Designing a nanobody against hydroxymethylpyrimidine/phosphomethylpyrimidine kinase

The target is hydroxymethylpyrimidine/phosphomethylpyrimidine kinase: MIKKALTIAGSDSGGGAGIQTDLKTFENTGVFGMSAITAVTAQNTLGVTAIHYIPAPVVAAQIDAVLSDLGADAVKIGMLGNAEIAATVAAKLREYRLEKVVLDPVMVATSGDLLLEENAVAVVREKLIPLALIITPNKHEAELLAGMKISGLETAREAARRIHHLGAKGVLLKGGHFQGDTAIDLYYDGAVFHEFAKPRIATRNQHGTGCTLAAAVAAYLCFDLPPVEAIARAKDYVWQRLQAASRHRLGAGSGPICLPMQSHHP

The starting nanobody, numbered sequentially along its chain, is: EVKLVESGGGLVQPGGSLRLSCAASGSWDILDFMGWYRQTPGKQRDLVADIISDDDIDYGDSVKGRFTISRDNTKNTVYLQMNSLKPEDTAVYYCYGWDEWEGNYWGQGTQVTVSS

Folding the sequences together gives this model.
């Protein structure tokens, strides 16, 4: 049986994040990848120079086109842009009764500036989080959603509990450095905490790491794995991509995590 | 919250030198890498230099041999020694930092002006 995953996210012209890394991740994990584009970005390794948000009816039409014919075993949600798109996506998840939903709550710029409009944050909190099987915030996103600061493992656990109380079935806090040279993801399933640890990799090719993790979780959920196992495999996948990418430089800025893994000559 | 603060910019004559510094505050751990970019009006930011470790440094072509980047992890600070400055080096210099947990961070920028 061919497994199918839908990414609902922005397009990254540089190929390192957004639907581009999501589709590459689906392909690399043995899942048929499909997309519904929420925004078009003019983007390279140095940054974003233009954004065009897709009208919400067109976002809805893309989702309808995929789900009414092909269906999806899991959905990954990334960049939403504005409140209208976020609400539209939430309505479609309910309409098609999608259960294996991985929500990457993309909210903030690298400088800490809020990228998602404040009214869109409320829509994410009220309408999307309750639909998420797994939400995958980074530290700053978790602080915003939980309404608290995270300064260590205990506050990270409290933030995860608060986000779970907003309605997500599980909360995966990405990339904590609570123990020196180890990158730790913290997963709260509503009852217990799980830790997923890998050695830190310092690399210039880290663009799309968060997108890739969320997409990989969705891909492994397509195979009916329990969330804990899907996350463990997704963490392994991301770690292997970071390690392989660390040997190369692509572009003058933050390069992509998903580089070709082998040399192909026609 | 992580904040990058640059210092050391200013006005200098061609052939002169400046030393920029950038301190990362608000992080409980060091960033995975740090660096410097520069921008002139109407252009996209150019890589000047970045550093992971003393053995893993990258320079932009136009500054190689003239600029030196270094990092003090005990102070979570990156430095840029700029020698043999040219009018073409006039720009706003931005500190940049990244790690998986804290994300990407940019400083507010410091002006470097090279003119006679």
């Amino acid at each position: 049986m061919i497994k199918k995953a839908l990414t609902i996210a922005g397009s990254d012209s540089g190929g390192g994040a957004g639907i581009q890394t999501d589709l590459k991740t689906f392909e690399n994990t043995g899942v048929f990848g499909m997309s519904a584009i929420t925004a078009v970005t003019a983007q390279n390794t140095l940054g974003v120079t233009a954004i065009h948000y897709i009208p919400a009816p067109v976002v809805a039409a893309q989702i309808d086109a995929v789900l009414s014919d092909l269906g999806a075993d899991a959905v990954k949600i990334g960049m939403l842009g504005n409140a209208e798109i976020a609400a539209t996506v939430a309505a479609k998840l309910r309409e098609y009764r999608l259960e294996k939903v991985v929500l990457d709550p993309v909210m903030v710029a690298t400088s800490g500036d809020l990228l998602l409009e404040e009214n869109a944050v409320a829509v994410v909190r009220e309408k999307l989080i309750p639909l998420a099987l797994i939400i995958t915030p980074n530290k700053h996103e978790a602080e915003l959603l939980a309404g608290m600061k995270i300064s260590g493992l205990e506050t990270a656990r409290e933030a995860a509990r608060r986000i779970h109380h907003l309605g997500a079935k599980g909360v995966l806090l990405k990339g904590g450095h609570f123990q020196g040279d180890t990158a730790i993801d913290l997963y709260y399933d509503g009852a217990v905490f799980h830790e997923f640890a890998k050695p830190r990799i310092a690399t210039r090719n880290q663009h799309g790491t968060g997108c890739t993790l969320a997409a990989a979780v969705a891909a492994y959920l397509c195979f009916d794995l329990p969330p804990v196992e899907a996350i463990a495999r997704a963490k392994d996948y991301v770690w292997q991509r970071l390690q392989a990418a660390s040997r190369h430089r692509l572009g003058a800025g933050s390069g992509p995590i998903c580089l070709p893994m082998q040399s192909h000559h026609p | 919250e992580v904040k990058l603060v640059e210092s050391g910019g200013g006005l200098v004559q061609p052939g002169g030198s400046l030393r920029l510094s950038c301190a990362a505050s608000g992080s409980w751990d060091i960033l995975d890498f740090m660096g410097w970019y520069r921008q002139t009006p109407g252009k996209q930011r150019d890589l000047v230099a970045d550093i992971i470790s003393d053995d893993d440094i990258d320079y932009g072509d136009s500054v190689k041999g003239r600029f030196t980047i270094s990092r003090d992890n005990t102070k979570n600070t990156v430095y840029l020694q700029m020698n043999s400055l040219k009018p073409e080096d006039t720009a706003v210099y931005y500190c940049y930092g990244w790690d998986e947990w804290e994300g990407n961070y940019w400083g507010q920028g410091t002006q470097v002006t090279v003119s006679s």

All structures and binding effects here come from computation, not experiment.

Round 1 makes the swaps I52L and E102D, and the modelled interaction gets stronger. In CDR2, Leu52 rests against the target's Ala202, Thr203 and Arg204, just as isoleucine does. In CDR3, the shorter Asp102 keeps the salt bridge to target Lys139. These unchanged contacts don't explain the gain, but the design becomes the incumbent, the base for further swaps.

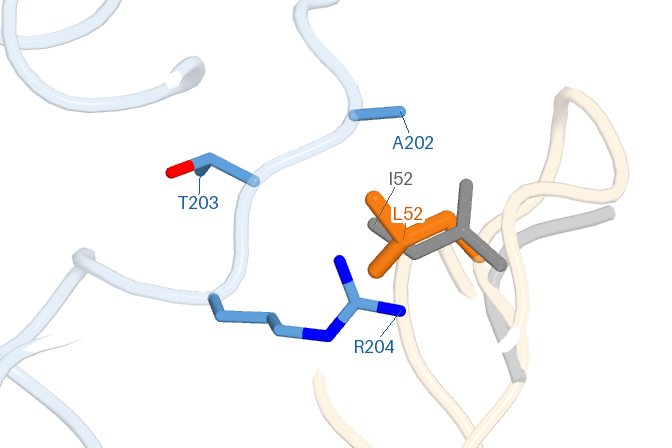
I52L, with the old side chain in gray, the new in orange, and target Ala202, Thr203 and Arg204 in blue. In every panel, a dashed line is a polar contact in that particular model; only those that persist from model to model count as bonds in the text.

Round 2 tries F33Q and L52Y, giving a far poorer predicted binder. The variant cannot be placed reliably on the target. In the incumbent, CDR1's Phe33 and CDR2's Leu52 both lean on target Arg204, so losing one ring or crowding in another may spoil that fit.

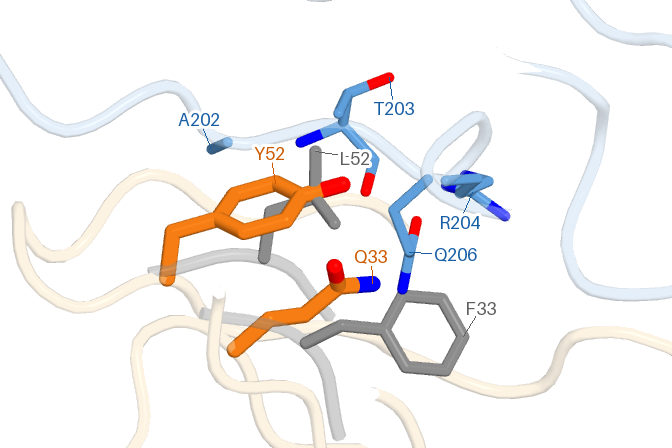
L52Y and F33Q beside target Ala202, Thr203, Arg204 and Gln206.

Round 3 changes CDR2 with D50Y, S53K and D54N, and comes out far behind in the prediction, again without a trustworthy placement. The incumbent's Asp50 forms salt bridges with target Arg204 and Arg249. Removing two acids and adding a lysine probably suits this positive patch badly.

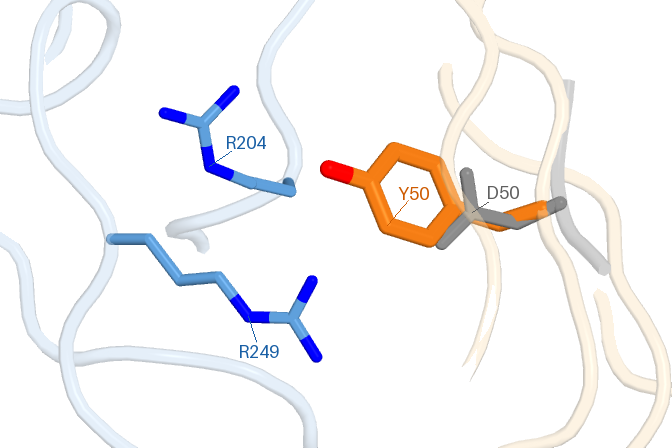
D50Y with target Arg204 and Arg249.

In round 4, L52I and E100T are predicted to impair binding. The restored Ile52 touches the same residues as leucine. In CDR3, Thr100 hydrogen bonds to the backbone of target Gly175 and escapes repulsion from target Asp185, but gives up a salt bridge to target Lys235. Either swap could be responsible, and neither is kept.

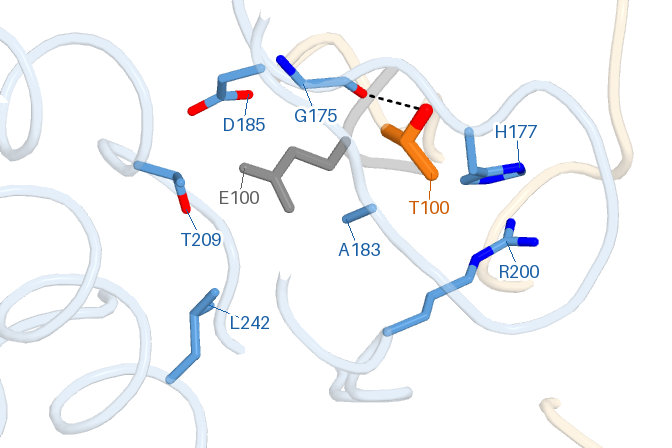
E100T among target residues including Gly175, His177 and Asp185.

Round 5 combines D29E, D32W and D56W, and the modelled interaction gets weaker. Glu29 still pairs with target Arg200. However, Trp32 trades its position's salt bridge to that arginine for contacts with target Ile201 and Ala202, while Trp56 loses the bridge to target Arg204. The new packing apparently fails to repay the lost charge pairs, and the incumbent stays.

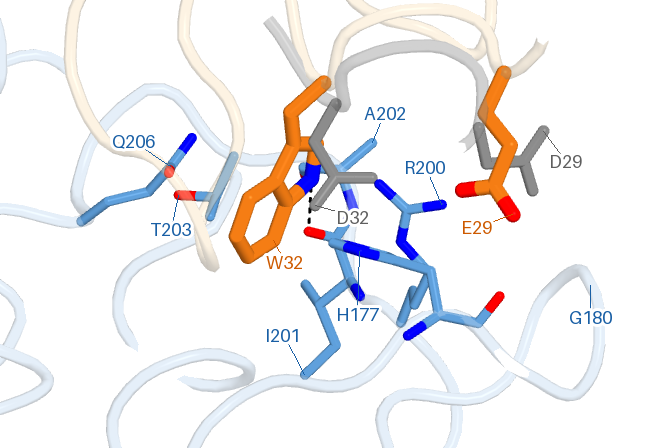
D32W and D29E near target Arg200, Ile201 and Ala202.

Round 6 brings Y96L and D102S to CDR3, leaving predicted binding about the same. Tyr96's hydrogen bond to target Ser254 disappears, as does Asp102's salt bridge to target Lys139. Neither seems essential in this pose, although new packing between binder Trp101 and target Asn138 may compensate. The swaps are set aside.

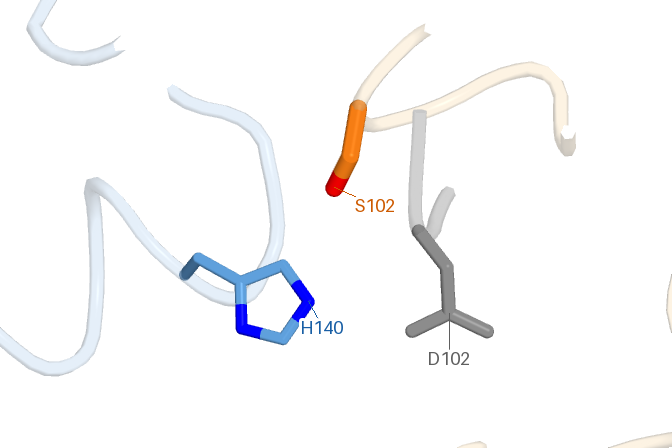
D102S near target His140, with the old binder overlaid on the new pose.

With D32I, D99E and G103Y, round 7 comes out ahead in the prediction. Ile32 gives up the salt bridge to target Arg200, and position 99 moves its hydrogen bond from target His177 to His140. Tyr103 also settles against His140, where glycine offers no lasting contact. The whole binder shifts, and its Trp101 gains hydrogen bonds to target Asn138 and Asp185. The benefit may lie in this new seating, and all three swaps carry forward.

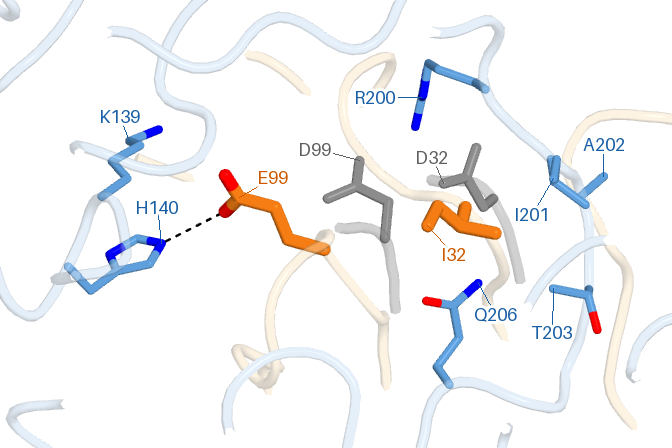
D32I and D99E with target residues including Lys139, His140 and Arg200.

Round 8 introduces L31P and D56Q, which are predicted to improve binding. Pro31 in CDR1 only grazes target Arg200, like leucine before it, and Gln56 in CDR2 loses both a salt bridge and a backbone hydrogen bond to target Arg204. These local contacts don't account for the result. Elsewhere, binder Ile32 and Tyr103 gain packing against target Gln206 and Lys139 respectively, which may help. This is the new incumbent.

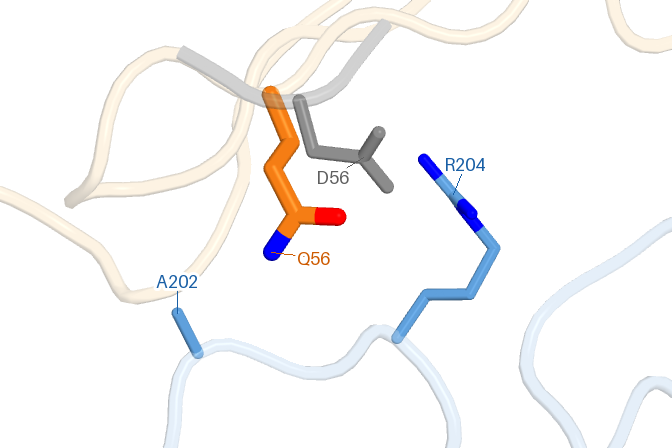
D56Q beside target Ala202 and Arg204.

Round 9 trims CDR3 with W98F, W101F and N104G, and the prediction is essentially level. Phe98 still meets target Gln206 and Ser254. Phe101 stays against target Lys174, Thr209 and Leu213, but cannot make tryptophan's hydrogen bond to Asp185. Gly104 adds a backbone hydrogen bond with target Thr110. Gains and losses seem to cancel, so the incumbent holds.

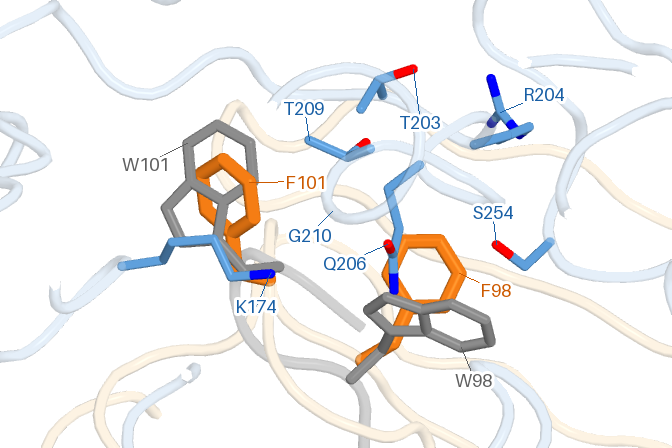
W101F and W98F among target residues including Lys174, Gln206, Thr209 and Ser254.

Round 10 tests E100T and D102T, and the modelled interaction gets much weaker. In the incumbent's current pose, Glu100 pairs with target Arg200, while Asp102 hydrogen bonds to the backbone of target Gly208, Thr209 and Gly210. The threonines keep none of this. Consecutive backbone amides make a good nest for a carboxylate, which may be why losing Asp102 looks costlier than in round 6, though Glu100's share cannot be separated.

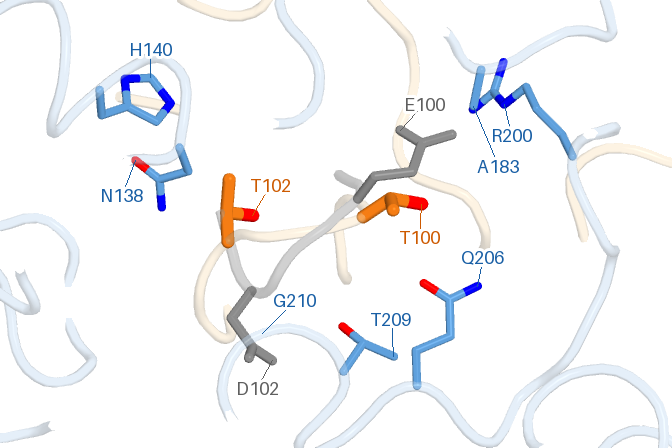
D102T and E100T with target residues including Arg200, Thr209 and Gly210.

Round 11 puts L52N, D54F and D58E into CDR2 and yields a poorer predicted binder. Glu58 preserves the salt bridges to target Arg204 and Arg249, and Phe54 adds packing at the cost of a negative charge. Polar Asn52 loses leucine's contact with target Thr203, a plausible contributor to the decline. The incumbent is unchanged.

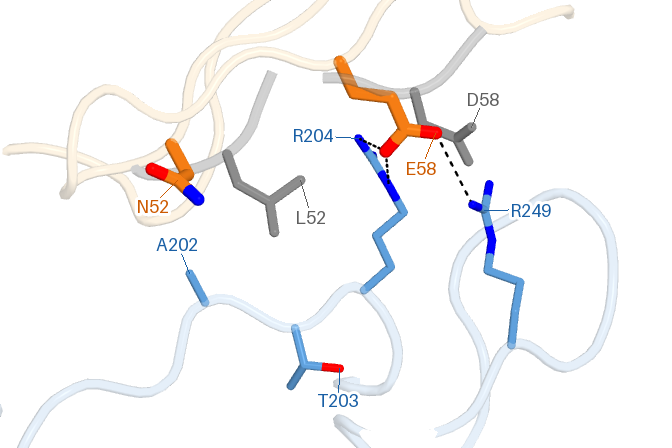
D58E and L52N beside target Ala202, Thr203, Arg204 and Arg249.

Round 12, with D50P and E100N, falls behind in the prediction. Pro50 loses aspartate's salt bridge to target Arg204, and Asn100 loses glutamate's to target Arg200. New contacts from the binder's framework apparently cannot make up for these charge pairs, so both swaps are dropped.

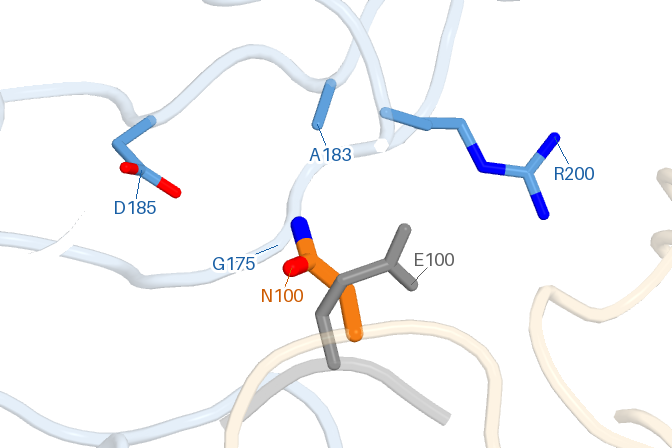
E100N near target Gly175, Ala183, Asp185 and Arg200.

In round 13, D54Y, W98L and W101L are predicted to impair binding. Tyr54 still lies against target Ala202, and Leu98 against target Gln206 and Ser254. Leu101, however, no longer reaches target Asp185, Leu213, Lys235 or Val238, and binder Asp102 loses part of its hold on the target backbone. Leucine may be too small for the pocket around position 101. The incumbent remains.

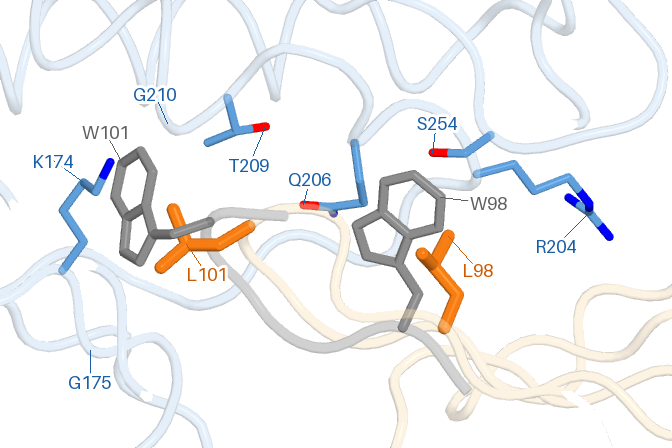
W101L and W98L with target residues including Lys174, Gln206, Thr209 and Ser254.

Round 14 makes F33W, W98E and W101Y, and the result is a better predicted binder. Trp33 keeps a ring against target Arg204 and extends to Gly253 and Ser254, while Glu98 hydrogen bonds to that serine. Tyr101 retains much of tryptophan's packing and hydrogen bonds to both Asp185 and Lys235 of the target. A hydroxyl that can donate and accept plausibly suits this acid and base pair, though no swap can be credited alone. All three are kept.

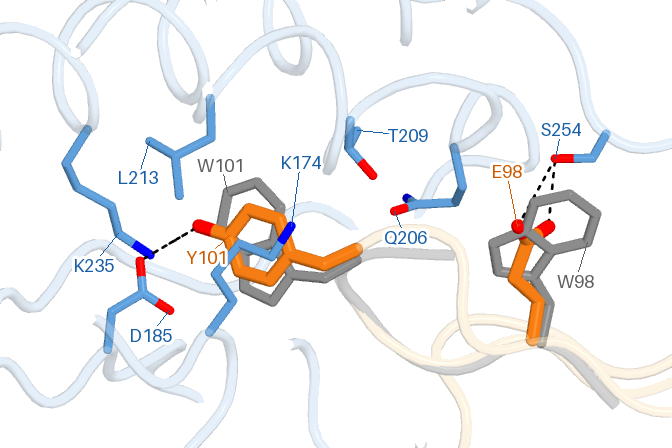
W101Y and W98E among target residues including Asp185, Lys235 and Ser254.

The round 14 design is the best overall, far ahead of the start in the prediction. It carries L31P, D32I, F33W, I52L, D56Q, W98E, D99E, W101Y, E102D and G103Y, and its interface is modelled with confidence.

Its sequence is: EVKLVESGGGLVQPGGSLRLSCAASGSWDIPIWMGWYRQTPGKQRDLVADILSDDQIDYGDSVKGRFTISRDNTKNTVYLQMNSLKPEDTAVYYCYGEEEYDYNYWGQGTQVTVSS

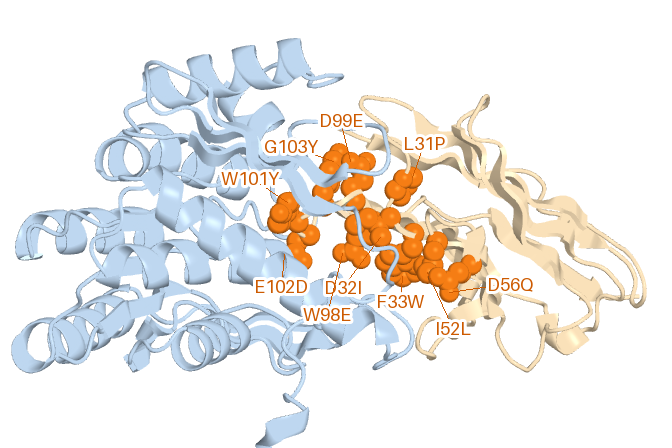
The final complex, with the target in pale blue, the binder in pale orange and the changed side chains as orange spheres.

Against this target, the predictions favor a CDR3 that mixes acids with aromatic rings. Binder position 101 suits a ring with a polar group, which can pack against target Lys174, Thr209 and Leu213 while bonding to Asp185. Beside it, binder Asp102 grips the target backbone from Gly208 to Gly210. Binder Glu99 and Glu100 pair with target Lys139 and Arg200 respectively, and binder Tyr103 covers target Lys139 and His140.

Around target Arg204 and Arg249, the predictions favor acids at binder positions 50 and 58, an aromatic at 33, and leucine at 52 against the target's Ala202 to Arg204 loop. The binder's framework joins in, with Tyr37 and Gln44 resting on target Leu46.

The changes to avoid are neutralizing binder positions 50 or 100, placing tyrosine or asparagine at 52, shrinking 101 to leucine, and removing Asp102 once it holds the target backbone. Not every salt bridge needs saving, since the acids at binder positions 32 and 56 disappear in designs with better predicted binding. Because the swaps come in groups, each preference is an inference from the combinations tried.